Nanobody mutations against the toxin ParE4

Target, ParE4 from Caulobacteraceae: MSARYSNAAKRDLIAIYLDGEAMFGSRQAEAYTTGLGATVRMIGDYPLASRLRTELDLPVRVRTYKAHVIIYVIEEGGVLVLRFRHGHEDWQSDPLGGDVHKDTQ

Starting nanobody: QVQLVESGGGLVQAGDSLRLSCAASGRTSSIGAMGWFRQAPGKERERVASILWDLGITDYADSVKGRFTISRDNAKRTLYLQMNTLKPEDTAVYYCAAHRSRYRYYWGQGTQVTVSS

The site is mostly helical, with the target's hydrophobic Leu13, Ile14, Tyr17 and Leu18 flanked by charged residues such as Arg11, Glu21 and Glu30. The nanobody meets it mainly through its binding loops, the CDRs, and is numbered sequentially rather than by an antibody scheme. All structures and outcomes here are computed, and none has been checked by experiment. Each trial mutates the reference, meaning the best nanobody so far, and is compared with it.

1. What does A33P do in CDR1? It is predicted to weaken binding. Ala33 rests against the target's Tyr17, whereas the proline variant cannot be placed reliably on the target. Proline restricts the backbone and removes its amide hydrogen, which may distort this contact. Ala33 stays.

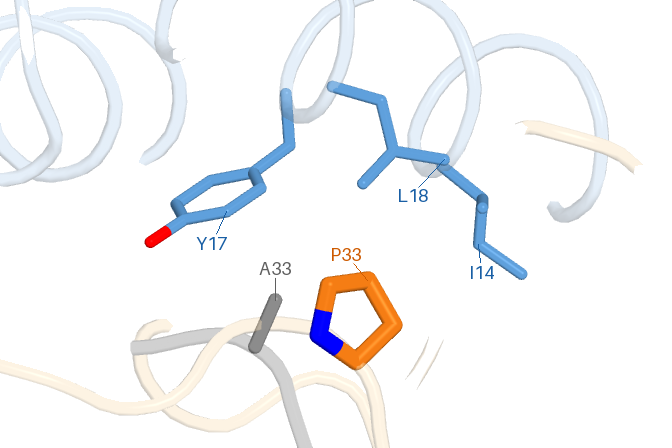
A33P beside the target's Ile14, Tyr17 and Leu18, with the old side chain gray, the new one orange and target residues blue. The close-ups each come from a single predicted structure, whose polar contacts are dashed; the discussion ignores those that don't recur across predictions.

2. How does L55D in CDR2 fare? It is predicted to weaken binding greatly. Leu55 lies against the target's Leu13 and Thr33, and with aspartate no dependable complex emerges. A charge is probably costly on this partly nonpolar patch, so the reference is unchanged.

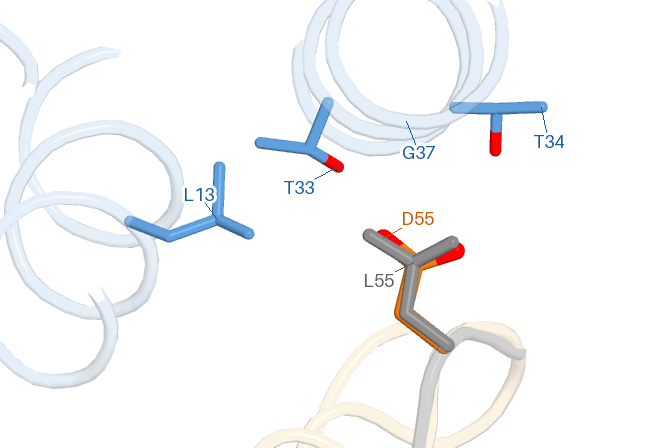
L55D overlaid on the reference pose, near the target's Leu13, Thr33, Thr34 and Gly37.

3. What follows from S50I in CDR2? The mutation is predicted to strengthen binding and enters the reference. Ser50 has no consistent partner, but isoleucine reaches the target's Ile14 and Leu18, plausibly burying more hydrophobic surface. The nanobody's Asp54 also gains a hydrogen bond to the target's Thr34, while its Asp59 loses a salt bridge to Arg11.

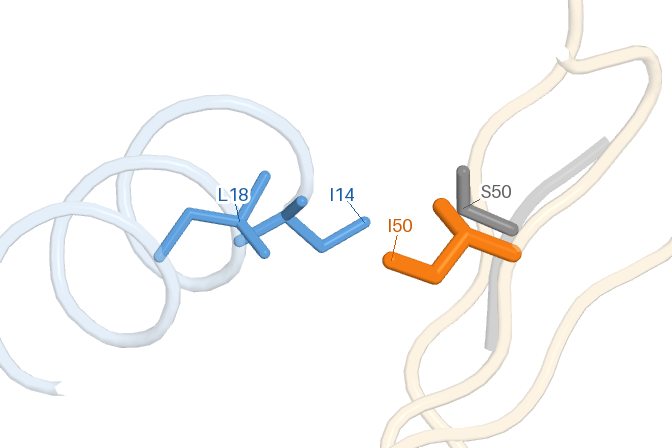
S50I with the target's Ile14 and Leu18.

4. What is the effect of G32F in CDR1? Binding is predicted to strengthen, and Phe32 is carried forward. Glycine only grazes the target's Tyr17 and Glu30, while the aromatic ring sits against both and against Thr33, apparently filling unused space. The nanobody's His99 gains a hydrogen bond to Tyr17, although its Leu52 loses contact with Leu13 and its Asp54 no longer bonds to Thr34.

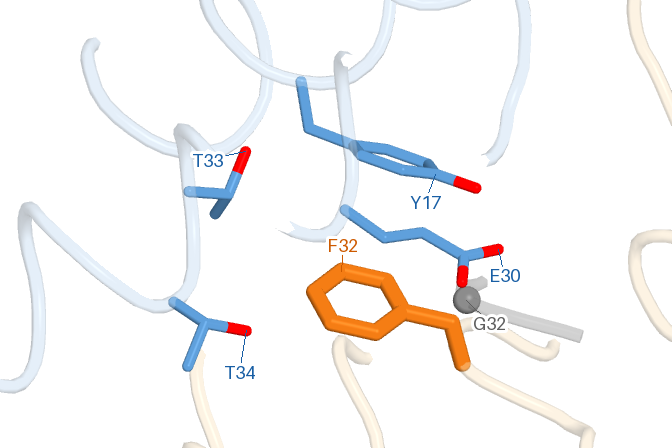
G32F among the target's Tyr17, Glu30, Thr33 and Thr34.

5. What happens with I57D in CDR2 and R102K in CDR3? Together they are predicted to weaken binding sharply, and both are dropped. Ile57 nestles among the target's Tyr5, Lys10, Leu13 and Ile14, whereas Arg102 only brushes Glu21 and Ala22. The variant has no reliable placement. Charging a largely hydrophobic contact is the likelier cause, but the pair cannot be separated.

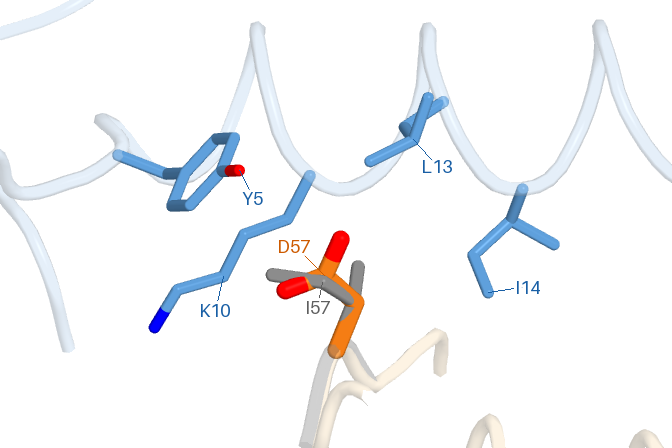
I57D overlaid on the reference pose, near the target's Tyr5, Lys10, Leu13 and Ile14.

6. How do F32W in CDR1 and L55V in CDR2 fare together? They are predicted to weaken binding greatly, so neither is kept. Phe32 covers the target's Tyr17, Glu30 and Thr33, and Leu55 now only skims Leu13, Thr33, Gly37 and Arg41. How the variant would sit is uncertain. Tryptophan could be too bulky, valine too short, or both.

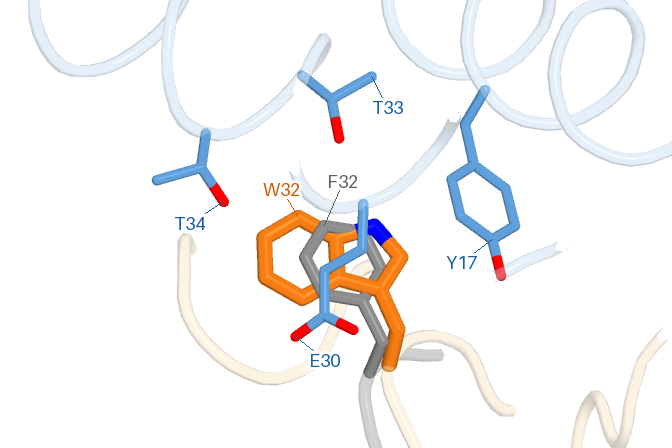
F32W with the target's Tyr17, Glu30, Thr33 and Thr34.

7. What comes of T58A in CDR2 with R100K in CDR3? The pair is predicted to strengthen binding and joins the reference. Position 58 grazes the target's Lys10 and Ile14 before and after, and Lys100 adds a faint touch on Glu21 to arginine's on Ser26. Elsewhere, the nanobody's Leu52 regains Leu13 and its Asp59 regains the salt bridge to Arg11, suggesting an indirect benefit.

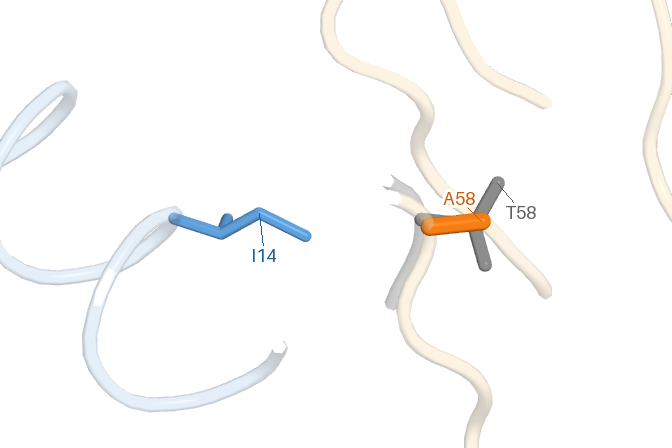
T58A beside the target's Ile14.

8. What do I57V in CDR2 and H99P in CDR3 do? They are predicted to weaken binding and are discarded. Valine keeps isoleucine's contacts with the target's Tyr5, Lys10 and Leu13, and adds Ile14. Proline gives up histidine's hydrogen bond to Tyr17 and close fit against Tyr17, Leu18 and Glu21, making it the stronger suspect. The nanobody's Asp59 also loses its salt bridge, and its Arg102 trades a hydrogen bond with Glu21 for bonds to the backbone of the target's Ala22 and Met23.

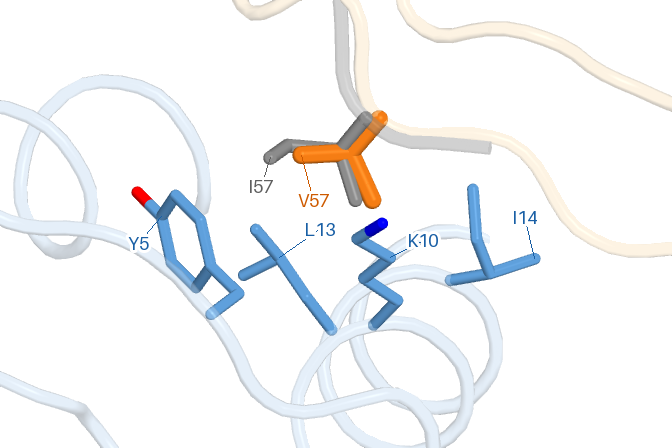
I57V among the target's Tyr5, Lys10, Leu13 and Ile14.

9. What does K100R, restoring arginine in CDR3, change? Predicted binding stays about level, and Lys100 remains. Either positive side chain only brushes the target's Glu21 and Ser26. This points to T58A as the source of the gain in trial 7.

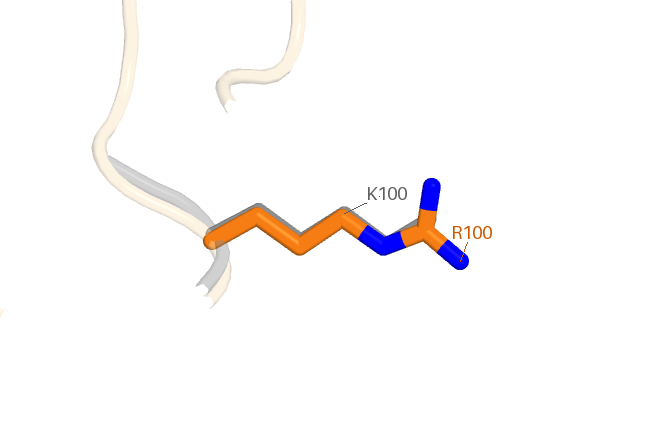
K100R, with no target residue close enough to draw.

10. How does S30T in CDR1 fare? It is predicted to leave binding essentially unchanged and is not adopted. Serine and threonine both make only glancing contact with the target's Glu30, so the extra methyl group seems to have little to do.

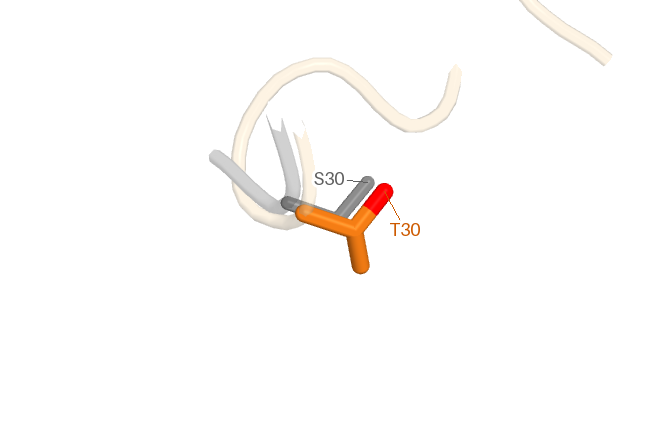
S30T, with no target residue near enough to show.

11. What follows from A58L in CDR2? Binding is predicted to weaken greatly, so Ala58 stays. Leucine, like alanine, only grazes the target's Lys10 and Ile14, but the nanobody's Ile50 loses contact with Leu18. Since alanine also appears preferable to threonine, bulk here may disturb how the loop sits.

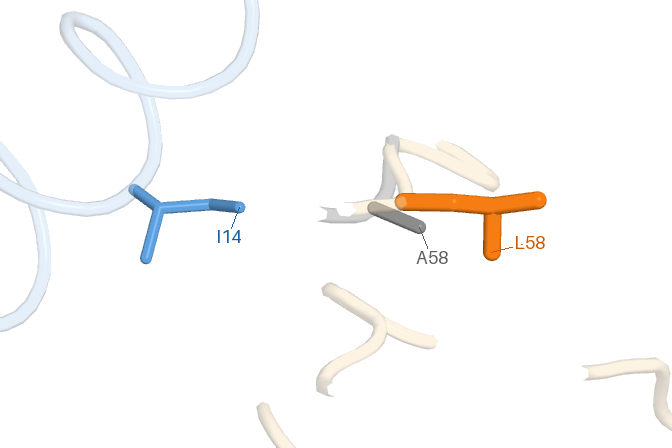
A58L beside the target's Ile14.

12. What is the effect of R102P in CDR3? It is predicted to weaken binding and is set aside. The backbone of Arg102 hydrogen-bonds to the target's Glu21, while proline, lacking an amide hydrogen, merely brushes Ser26. The nanobody's His99 picks up a bond to Glu21, but that apparently does not compensate, as Ile50 also loses Leu18 and Asp59 loses its bridge to Arg11.

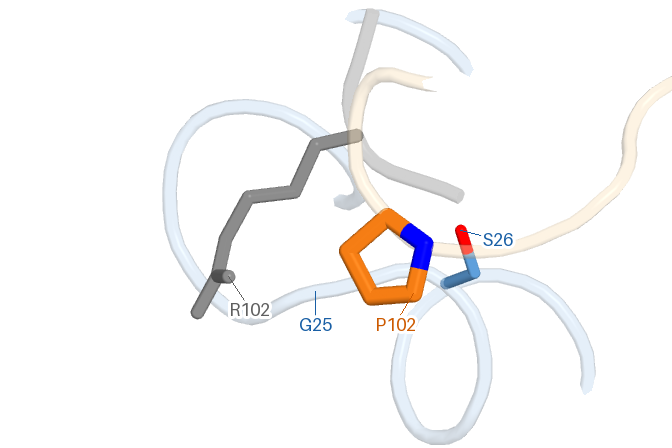
R102P near the target's Gly25 and Ser26, with the reference nanobody overlaid on the variant's pose.

13. What happens when S29D accompanies S30T in CDR1? Little change in binding is predicted, and the reference stands. Position 29 has no consistent target partner as serine or aspartate, and position 30 still only skims the target's Glu30. Both seem too peripheral to matter much.

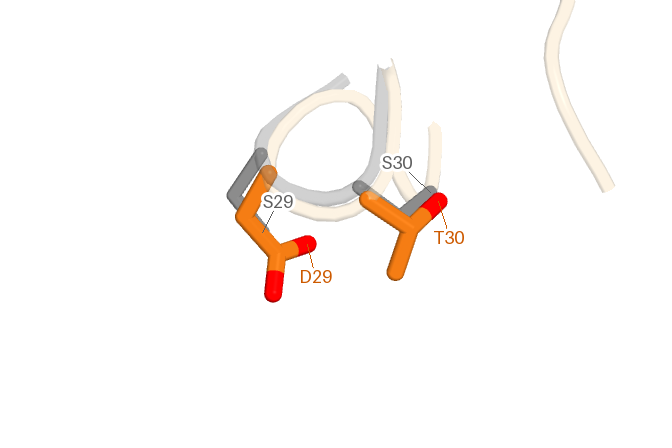
S29D and S30T, with no target residue close enough to draw.

14. How does L55N in CDR2 fare? It is predicted to weaken binding severely, so Leu55 remains. Leucine only lightly touches the target's Leu13, Thr33, Gly37 and Arg41, yet the asparagine variant finds no dependable position. Those light contacts do not explain so large a loss. Taken with L55D, it suggests that polarity, even without charge, suits this position poorly.

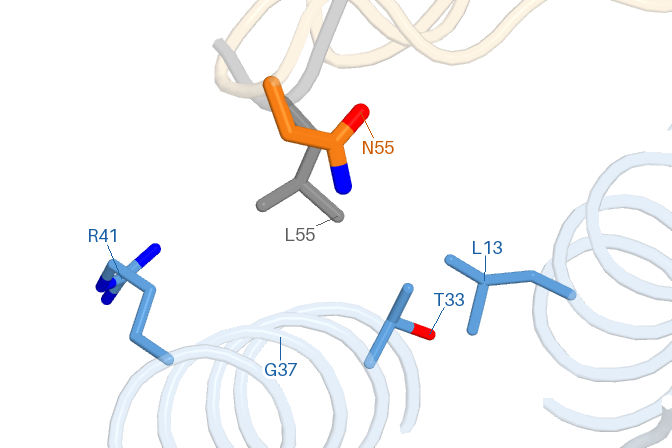
L55N overlaid on the reference pose, near the target's Leu13, Thr33, Gly37 and Arg41.

15. What does I50P do in CDR2? This mutation is predicted to weaken binding greatly and is rejected. Isoleucine spans the target's Ile14 and Leu18, while proline reaches only Ile14. As with serine, its reach is probably too short, and proline may also strain the backbone.

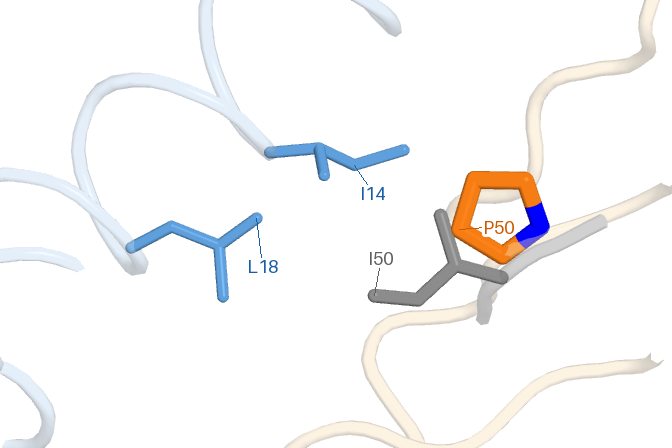
I50P with the target's Ile14 and Leu18.

16. What comes of S30T in CDR1 with H99P in CDR3? They are predicted to weaken binding sharply, and neither is kept. Thr30 again just grazes the target's Glu30. Pro99 only skims Tyr17 and Ser26, forfeiting histidine's hydrogen bond and packing, and the nanobody's Asp59 and Arg102 shift as in trial 8. Because S30T alone makes little difference, H99P is the probable cause.

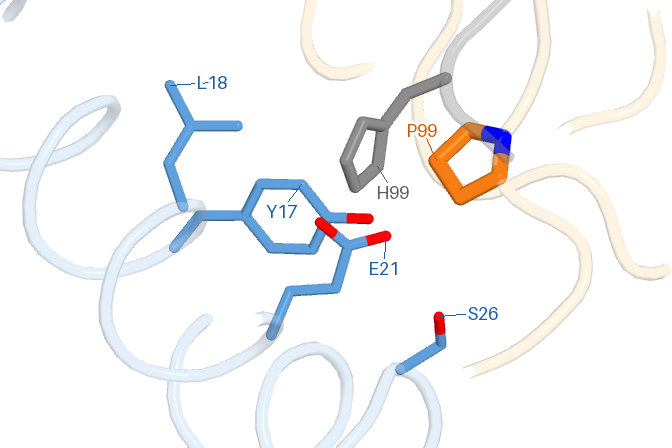
H99P near the target's Tyr17, Leu18, Glu21 and Ser26.

17. How do D59F in CDR2 and S101K in CDR3 fare? The pair is predicted to weaken binding greatly and is dropped. Asp59 lies against the target's Arg11 in a salt bridge, while Ser101 only brushes Glu21. No reliable complex is modelled for the variant. Phenylalanine cannot pair with arginine's charge, a plausible reason, though neither mutation is tested alone.

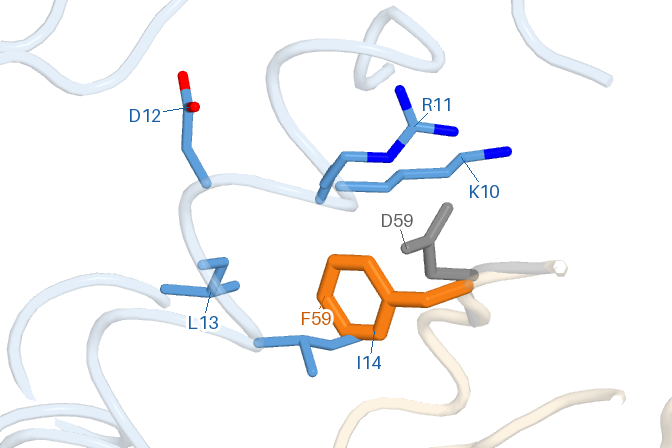
D59F overlaid on the reference pose, near the target's Lys10, Arg11, Asp12, Leu13 and Ile14.

The best design overall comes from trial 7 and carries G32F, S50I, T58A and R100K. It is predicted to bind far more strongly than the start, with a confidently modelled interface.

Final nanobody: QVQLVESGGGLVQAGDSLRLSCAASGRTSSIFAMGWFRQAPGKERERVAIILWDLGIADYADSVKGRFTISRDNAKRTLYLQMNTLKPEDTAVYYCAAHKSRYRYYWGQGTQVTVSS

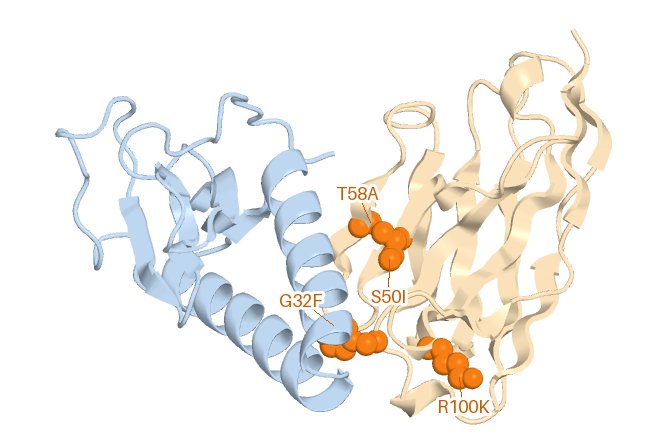
The final complex, with the target pale blue, the nanobody pale orange and side chains that differ from the start as orange spheres.

The predictions favor a nanobody that covers the target's Leu13, Ile14, Tyr17 and Leu18 with well-fitted hydrophobic side chains. In the nanobody, that means phenylalanine at 32 and alanine at 33 against Tyr17, isoleucine at 50 across Ile14 and Leu18, and aliphatic residues at 52 and 57. Leucine is favored at 55 despite its light contacts, and a small residue at 58.

Polar contacts complete the modelled interface: the nanobody's Asp59 and Asp62 pair with the target's Arg11, His99 hydrogen-bonds to Tyr17, and the backbone at 102 bonds to Glu21. Nanobody positions 29, 30 and 100 tolerate the substitutions tried.

The predictions disfavor proline at 33, 50, 99 and 102, polar residues at 55 and bulk at 58. Aspartate at 57, tryptophan at 32 and phenylalanine at 59 are also suspect, although each appears only alongside another mutation.